# Reading a nanobody interface on the toxin RelE

The starting design is a 115-residue nanobody modelled against the addiction module toxin RelE.

Target sequence: MTPRTQEKLRYAVAILETVQPIPTKFVKKLTNTDFYELRVSVDNEVRVILFAADNENINLASSVVLLNGFVKKSTKDYDKEITKAINILRRLL

Starting design: QLQLVESGGGLVQAGGSMRLSCAASRNSNKRIMGWHRQAPGKQRELVAKIIGGLIYYADSVKGRFTISRDNTKNTVYLQMNSLKVEDTAVYYCAALVGGDRRTYWGQGTQVTVSS

A model of the two together, with the target as the first chain:
């Protein structure tokens, strides 16, 4: 991951931690799932799948789990990455 | 600091049923919660967990135990049916705080299944 992508990711995480309500530019609900996505757009469409640990509404959650990251190329990427996210959650606790 | 309090343990005859409860401290709506158990001389093992809308069971209890959550009471339950002597253990409630991945444990409640 390039230094520029890392910097943008850090900025997006900082927004996630400090700004309420979280701007939809940065975080979007993945419909019909337990997850959200963090959006980081530099040269690539980087996504990080999020799970709001304390509340279903991420804007009310006091803690958020960052799961898998990926570069979005098509909508089929979501099916595979959501499966990976579920498997990551299964290893927690 | 999150506190977890288990209740409902005790002595039960093999084939019987028992329900464990775990209350989380005030204003806690934890979505990553579960039950582990530790038999004497053995390592602590997962029994069941509930993560958002997802539920997982250990193979040894699948079909006999049911985990559930009362959203209005910040309470998670473990319904244990068709109990066996090998289910004898201290049962611990657990919750994970997602941001720092820290697991919080209750003090445990003893379940003893007699033959």
């Amino acid at each position: 991951m390039t230094p520029r992508t890392q910097e943008k990711l850090r900025y997006a995480v900082a927004i996630l931690e400090t700004v309420q309500p979280i701007p939809t530019k940065f975080v979007k609900k993945l419909t019909n799932t337990d997850f959200y996505e963090l959006r980081v757009s530099v040269d690539n469409e980087v996504r990080v799948i999020l799970f709001a640990a304390d509340n279903e509404n991420i804007n009310l959650a006091s803690s958020v789990v960052l799961l898998n990251g990926f570069v979005k190329k098509s909508t089929k990427d979501y099916d595979k990455e959501i499966t990976k996210a579920i498997n990551i959650l299964r290893r927690l606790l | 600091q999150l506190q977890l309090v288990e209740s409902g343990g005790g002595l039960v005859q093999a084939g019987g049923s028992m329900r464990l409860s775990c209350a989380a401290s005030r204003n806690s709506n934890k979505r990553i919660m579960g039950w582990h158990r530790q038999a004497p001389g053995k390592q602590r093992e997962l029994v069941a967990k509930i993560i958002g809308g997802l539920i997982y069971y250990a193979d040894s209890v699948k079909g006999r135990f049911t985990i559930s959550r009362d959203n209005t009471k910040n309470t998670v339950y473990l319904q244990m049916n068709s109990l066996k002597v090998e289910d004898t253990a201290v049962y611990y409630c657990a919750a994970l705080v997602g941001g720092d991945r820290r697991t919080y444990w209750g003090q445990g409640t003893q379940v003893t299944v007699s033959s």

All structures and binding outcomes here come from prediction rather than experiment. Residues are numbered sequentially along each chain, not by an antibody scheme.

In the binder's CDR1 loop, Arg31 forms a salt bridge with RelE Asp34, lies against RelE Phe51 and the loop from Ala53 to Glu56, and hydrogen-bonds to the target backbone at Ala52 and Ala53. Binder residues Ile32, Ile51, Leu54 and Ala94 together cover a hydrophobic surface formed by RelE Phe51, Ile86, Leu89 and Leu93. From CDR2, Tyr56 rests on RelE Arg90, while Lys49 hydrogen-bonds to the target backbone at Arg90 and Leu92.

Each trial edits the current lead, the best design so far, which at first is the starting design.

## 1. Phenylalanine in place of Gly52

Gly52, in CDR2, only grazes RelE Asp34 and Phe51. With phenylalanine there, predicted affinity decreases sharply. No reliable bound pose emerges. The ring may lack room, or the loop may need a backbone shape that glycine adopts most easily.

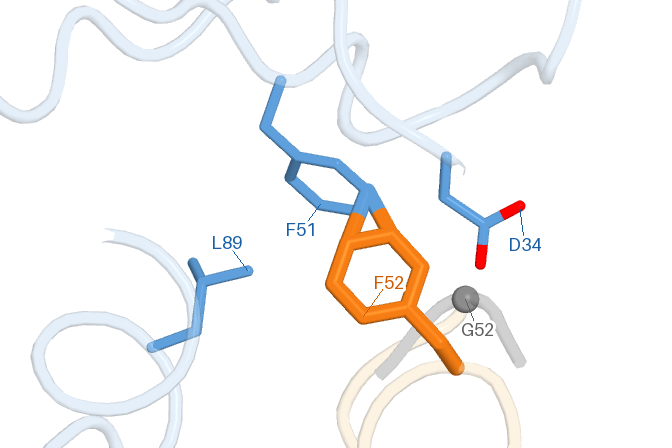
Phenylalanine (orange) in place of Gly52 (gray), with RelE Asp34, Phe51 and Leu89 in blue. Each close-up shows one of several predicted models, with close polar atoms joined by dashes; the text follows the consensus of the predictions, so the two can differ.

## 2. Tyrosine in place of Arg31, valine in place of Leu54, proline in place of Arg101

Arg31 holds the network around RelE Asp34, Leu54 touches RelE Ile86, and Arg101 in CDR3 has no lasting target contact. Together the edits bring a large decrease in predicted affinity, and the binder's placement becomes uncertain. Losing Arg31 is a plausible cause, but this trial cannot separate the three.

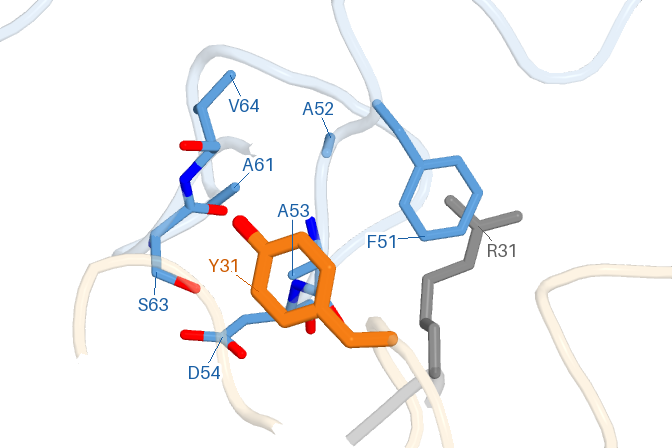
Tyrosine in place of Arg31, overlaid on the earlier pose near RelE Phe51, Ala53 and Asp54.

## 3. Lysine in place of Arg31

This edit keeps the positive charge facing RelE Asp34 and the Ala53 to Glu56 loop. Predicted affinity decreases steeply, leaving no dependable pose. Charge alone seems insufficient: lysine lacks arginine's flat guanidinium group, which can donate hydrogen bonds to several partners while stacking against its neighbours.

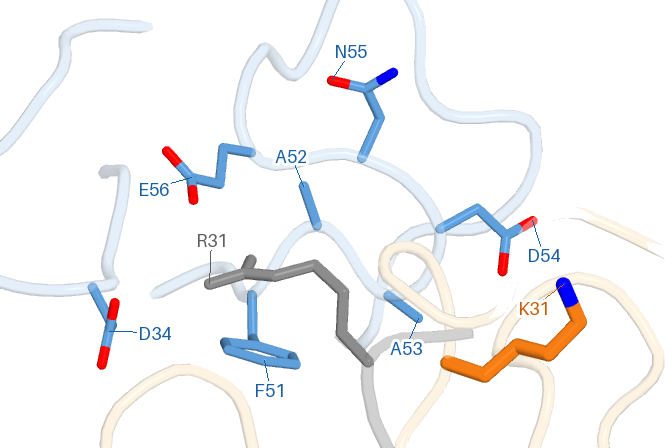
Lysine in place of Arg31, overlaid on the earlier pose with RelE Asp34 and Phe51 through Glu56.

## 4. Aspartate in place of Gly52

A short acidic side chain goes where glycine brushes RelE Asp34 and Phe51. The result is a large decrease in predicted affinity, with no trustworthy complex. Repulsion from RelE Asp34 may add to the cost of giving up glycine.

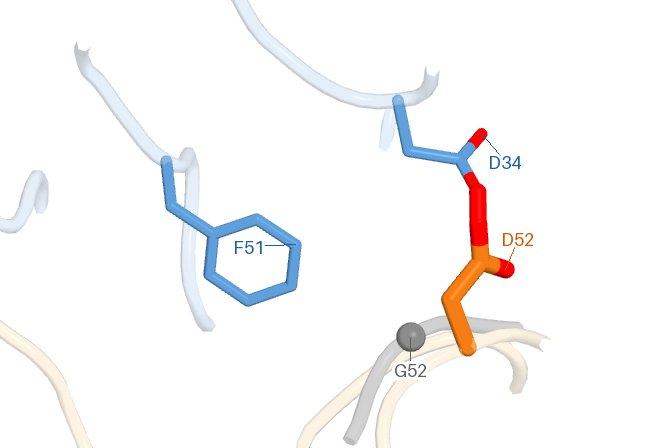
Aspartate in place of Gly52, beside RelE Asp34 and Phe51.

## 5. Glutamate in place of Ile32, isoleucine in place of Tyr56, alanine in place of Val97

Ile32 sits on RelE Phe51 and Leu93, Tyr56 rests on RelE Arg90, and Val97 in CDR3 skims RelE Ser63. Predicted affinity decreases greatly, and the pose is unresolved. Pressing a charge against hydrophobic residues is probably costly, though the other edits may contribute.

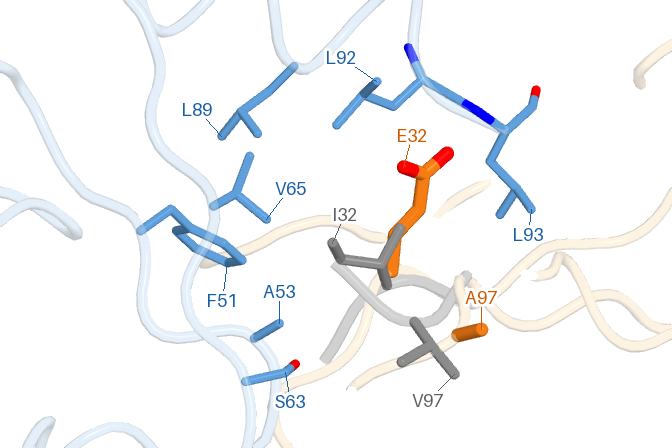
Glutamate in place of Ile32 and alanine in place of Val97, overlaid on the earlier pose near RelE Phe51, Ser63 and Leu93.

## 6. Leucine in place of Gly52

Leucine brings a branched hydrocarbon to the position bordering RelE Asp34 and Phe51. Predicted affinity again decreases sharply, without a credible pose. Aromatic, acidic and aliphatic replacements all fare alike, which suggests a constraint of space or backbone geometry.

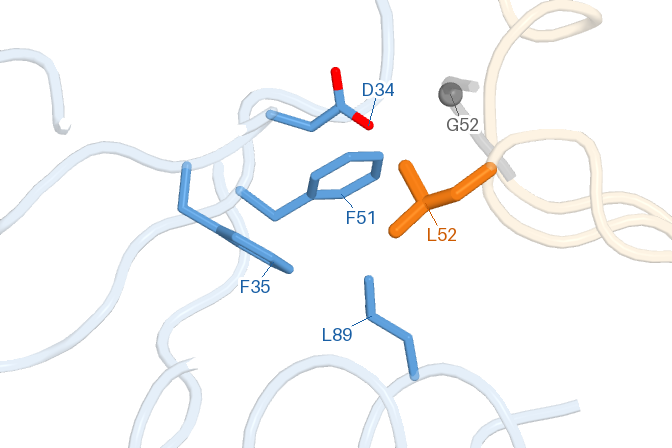
Leucine in place of Gly52, with RelE Asp34, Phe35, Phe51 and Leu89.

## 7. Valine in place of Ile32

The side chain lying on RelE Phe51 and Leu93 is shortened by one carbon. Predicted affinity is essentially unchanged, and the current lead keeps isoleucine. Valine reaches both partners, so the extra carbon appears dispensable.

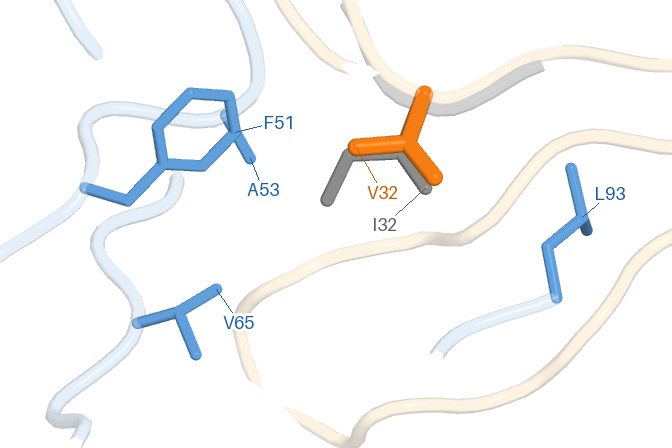
Valine in place of Ile32, with RelE Phe51, Ala53, Val65 and Leu93.

## 8. Valine in place of Ile51

The binder's Ile51, in CDR2, nestles against the target's Phe51 and Leu89. Trimming it leaves predicted affinity about level, so isoleucine stays. Both contacts survive, probably because valine offers a similar branched, nonpolar shape.

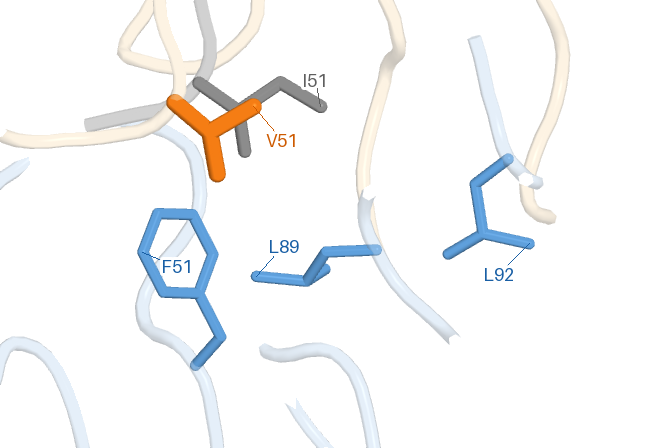
Valine in place of Ile51, with RelE Phe51, Leu89 and Leu92.

## 9. Serine in place of Lys30

Lys30, in CDR1, makes only glancing contact with RelE Ala53 and Asp54. With serine, predicted affinity increases, and this variant becomes the current lead. Ser30 itself hardly meets RelE Ala53, but binder Asn29 now rests on RelE Asp54, and Ile32 also reaches RelE Leu92. The benefit looks indirect: a small residue may let its neighbours settle closer.

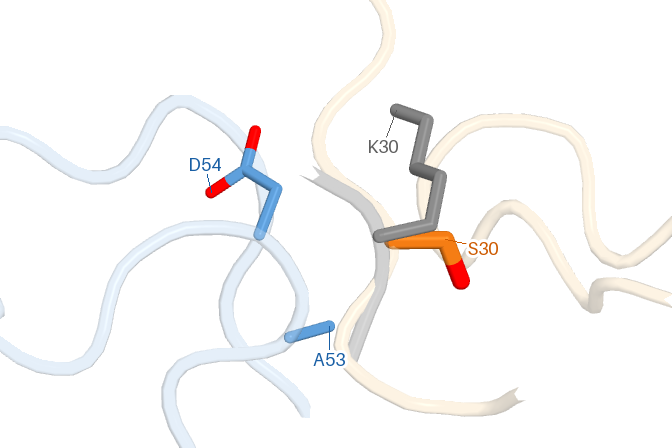
Serine in place of Lys30, near RelE Ala53 and Asp54.

## 10. Arginine in place of Ser30

A long, positive side chain replaces the serine at the edge of RelE Ala53. Predicted affinity decreases, and Ser30 is retained. Arg30 lies against RelE Asp54, and binder Gly98 and Arg101 gain hydrogen bonds to RelE Ser63 and the RelE Leu66 backbone, respectively. However, the Asn29 and Ile32 contacts that came with serine disappear. Like lysine, arginine may disturb how CDR1 sits.

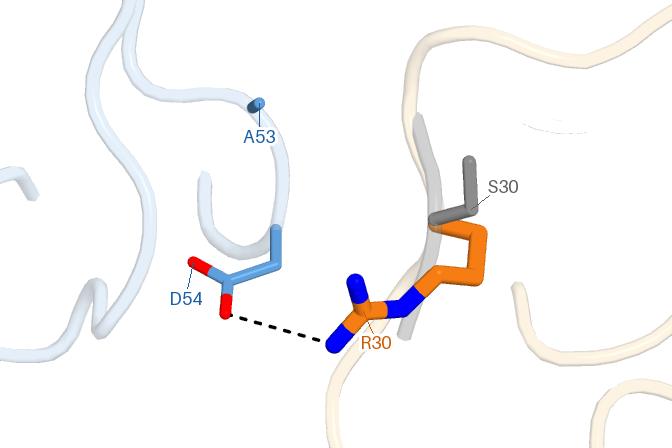
Arginine in place of Ser30, near RelE Ala53 and Asp54.

## 11. Glycine in place of Arg31

This edit removes the side chain that pairs with RelE Asp34 and runs along the target loop. A large decrease in predicted affinity follows, and the binder cannot be placed with confidence. Glycine could still make a backbone hydrogen bond, so arginine's value probably lies in its side chain.

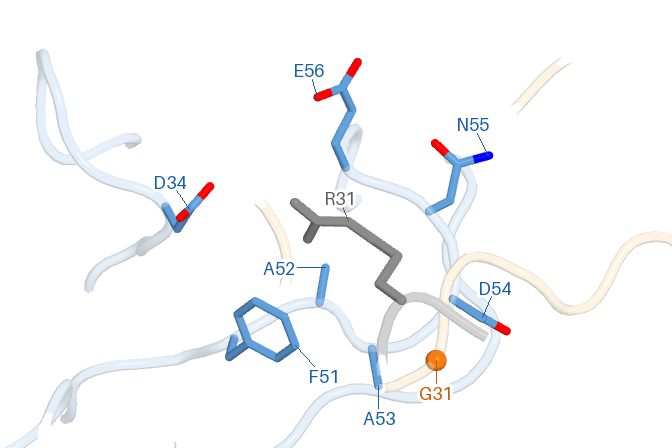
Glycine in place of Arg31, overlaid on the earlier pose with RelE Asp34 and Phe51 through Glu56.

## 12. Valine in place of Gly98

Gly98, in CDR3, just reaches RelE Ser63. Valine increases predicted affinity and joins Ser30 in the current lead. It fits against RelE Ala53, Ser63 and Val65, probably burying a largely nonpolar patch that glycine leaves uncovered.

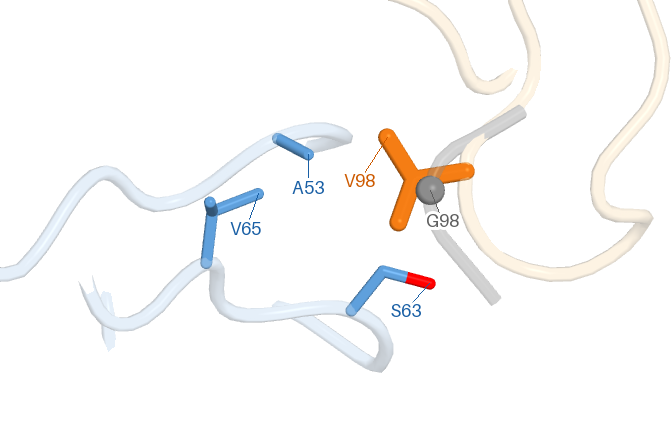
Valine in place of Gly98, with RelE Ala53, Ser63 and Val65.

## 13. Threonine in place of Gly53, aspartate in place of Tyr56, tryptophan in place of Val98

In the current lead, the Gly53 backbone hydrogen-bonds to RelE Asp34. Tyr56 lies on RelE Arg90 and hydrogen-bonds to the target backbone at Ile86, while Val98 covers RelE Ala53, Ser63 and Val65. Predicted affinity increases, and all three edits are carried forward.

Thr53 keeps the backbone bond to RelE Asp34 and adds a side-chain hydrogen bond and packing. Asp56 stays against RelE Arg90 and forms a salt bridge with it. Trp98 covers RelE Ala53 and Val65. Elsewhere, Leu54 gains contact with RelE Leu89 and Arg90, while binder His36 leaves RelE Leu93 and binder Gly99 loses a hydrogen bond to RelE Ser63. Better pairing with the target's charges may explain the gain, but no single edit can be credited.

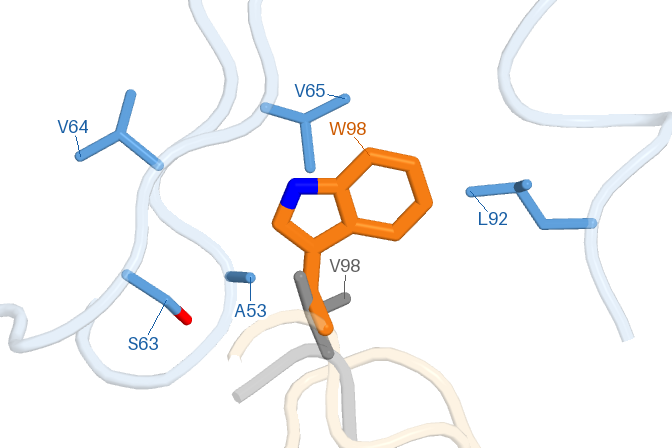
Tryptophan in place of Val98, with RelE Ala53, Ser63, Val65 and Leu92.

## 14. Aspartate in place of Gly52

The edit from trial 4 is now made beside Thr53, where Gly52 still lightly touches RelE Asp34 and Phe51. Predicted affinity decreases sharply. This time there is a pose to inspect: Asp52 presses on both residues, bringing like charges together, and Arg31 loses its salt bridge to RelE Asp34. Crowding and repulsion probably act together.

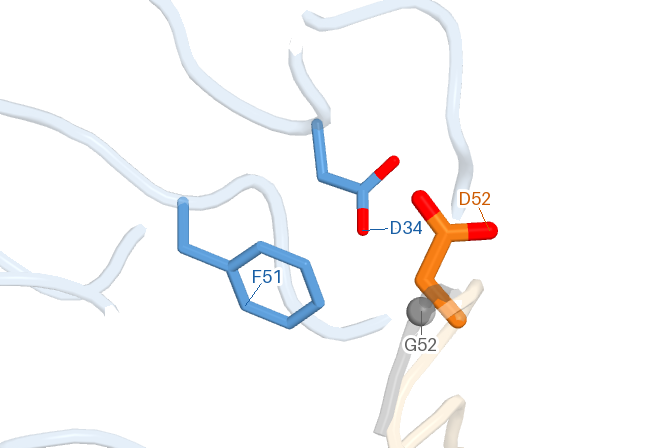
Aspartate in place of Gly52, with RelE Asp34 and Phe51.

## 15. Tryptophan in place of Leu96

Leu96, in CDR3, leans on RelE Leu92 in the current lead. With tryptophan, predicted affinity decreases greatly. The ring contacts RelE Leu92 and Leu93, and binder Trp98 and Thr103 gain contacts nearby. Yet Ile51 parts from RelE Phe51, and Leu54 from RelE Leu89. The added bulk may lever CDR2 away from its hydrophobic seat.

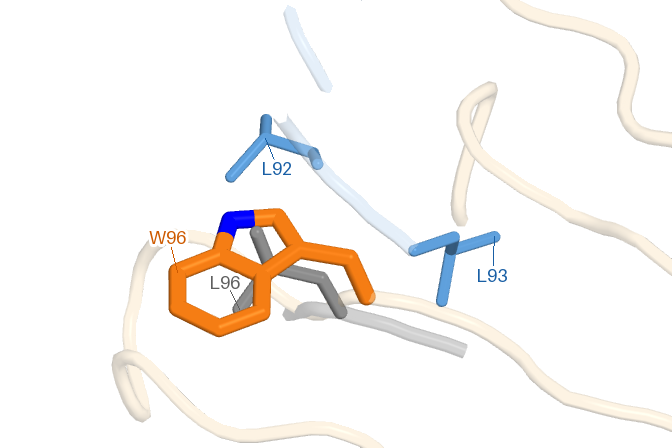
Tryptophan in place of Leu96, with RelE Leu92 and Leu93.

## 16. Histidine in place of Gly99

Gly99, in CDR3, has only a faint contact with RelE Ser63. Predicted affinity holds steady with histidine, and the edit is not kept. The ring merely skirts RelE Ser62 and Ser63, suggesting a roomy position at the rim of the interface.

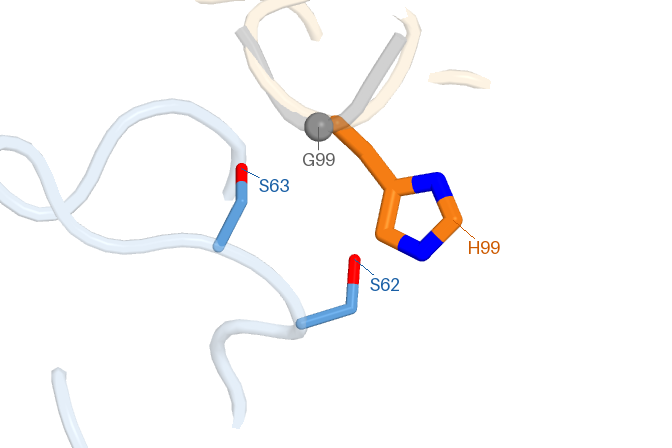
Histidine in place of Gly99, near RelE Ser62 and Ser63.

## 17. Tyrosine in place of Asn29, serine in place of Arg31, aspartate in place of Gly99

Asn29 rests on RelE Asp54, Arg31 links RelE Asp34 to the Ala53 loop, and Gly99 borders RelE Ser63. The combination decreases predicted affinity steeply. Tyr29 only brushes RelE Asp54 and Asn55, and Ser31 scarcely reaches RelE Ala53. Asp99 hydrogen-bonds to RelE Ser63, but binder Leu54 and Asp56 lose their packing against RelE Leu89 and Arg90, respectively. Given trials 3 and 11, losing arginine is the likeliest cause, though Tyr29 may contribute.

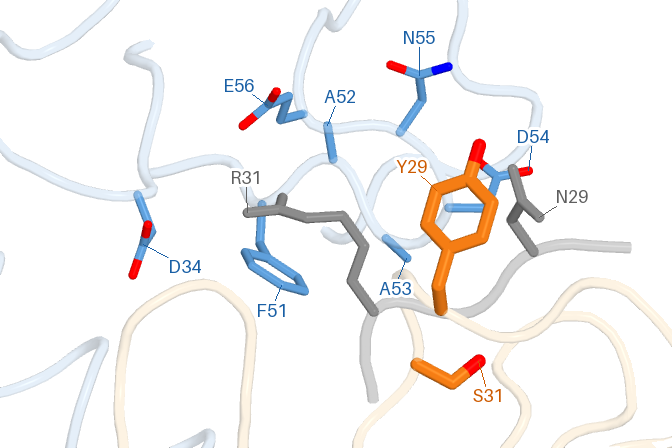
Serine in place of Arg31 and tyrosine in place of Asn29, with RelE Asp34 and Phe51 through Glu56.

## 18. Aspartate in place of Gly99

Here the glycine beside RelE Ser63 is changed alone. There is no real shift in predicted affinity, so the current lead stands. Asp99 touches and hydrogen-bonds to RelE Ser63, while Trp98 loses contact with RelE Ala53, and these changes may cancel. Aspartate by itself does not account for the decrease in trial 17.

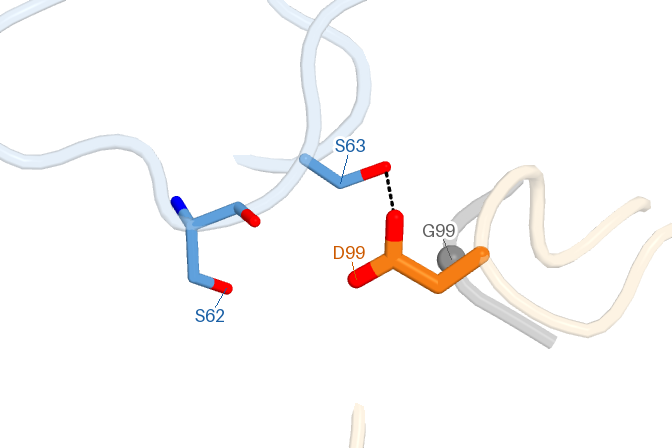
Aspartate in place of Gly99, near RelE Ser62 and Ser63.

## 19. Isoleucine in place of Leu96

The leucine against RelE Leu92 is exchanged for its isomer. Predicted affinity stays much the same, and leucine remains. Ile96 meets RelE Leu93 instead, and Trp98 gains contact with RelE Ser63. Unlike tryptophan, a side chain of leucine's size seems to fit without displacing CDR2.

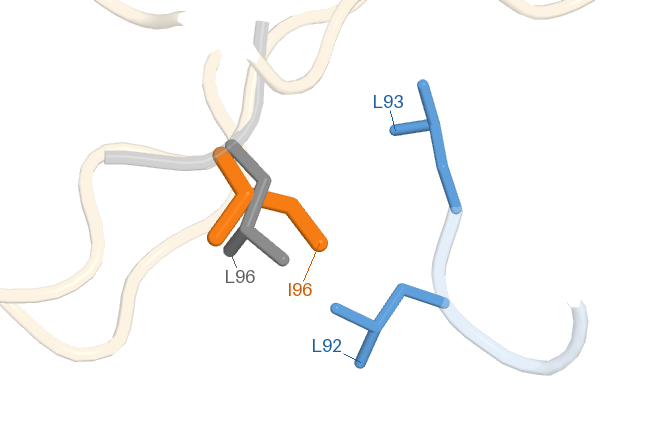
Isoleucine in place of Leu96, with RelE Leu92 and Leu93.

## The best design

The best design is the variant from trial 13. It carries serine in place of Lys30, threonine in place of Gly53, aspartate in place of Tyr56 and tryptophan in place of Gly98. Its predicted affinity is far above that of the start, and its interface is modelled with confidence.

Final sequence: QLQLVESGGGLVQAGGSMRLSCAASRNSNSRIMGWHRQAPGKQRELVAKIIGTLIDYADSVKGRFTISRDNTKNTVYLQMNSLKVEDTAVYYCAALVWGDRRTYWGQGTQVTVSS

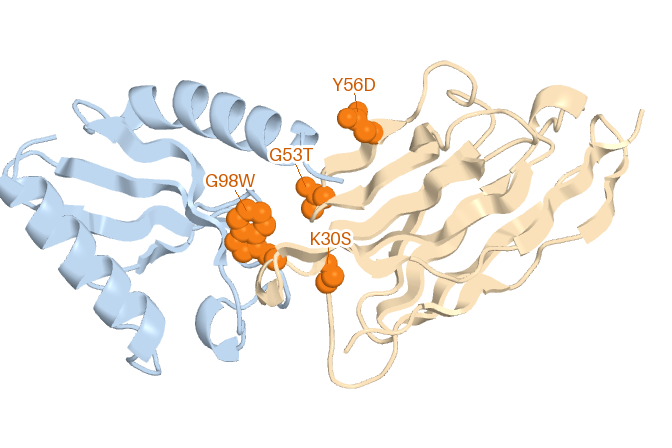
The whole final complex, with RelE pale blue, the binder pale orange and the side chains that differ from the start as orange spheres.

## What RelE wants from a binder

Above all, the predictions favor arginine at binder position 31, pairing with RelE Asp34 and bonding to the target backbone, and glycine at position 52 close by. Every replacement tried at either site comes with a large decrease in predicted affinity, even lysine for arginine.

On the hydrophobic surface of RelE Phe51, Leu89, Leu92 and Leu93, they favor medium aliphatic side chains: isoleucine or valine at binder positions 32 and 51, and leucine or isoleucine at 96. Position 98 benefits from a nonpolar side chain over RelE Ala53 and Val65. Valine helps by itself, whereas tryptophan is supported only alongside Thr53 and Asp56, the binder's polar partners for RelE Asp34 and Arg90. Serine is preferred at binder position 30, and position 99 tolerates histidine or aspartate without benefit.

The predictions argue against long, positive side chains at binder position 30, a bulky ring at 96 and, less certainly, a charge at 32. They also disfavor gaining new contacts at the expense of the existing CDR1 and CDR2 packing.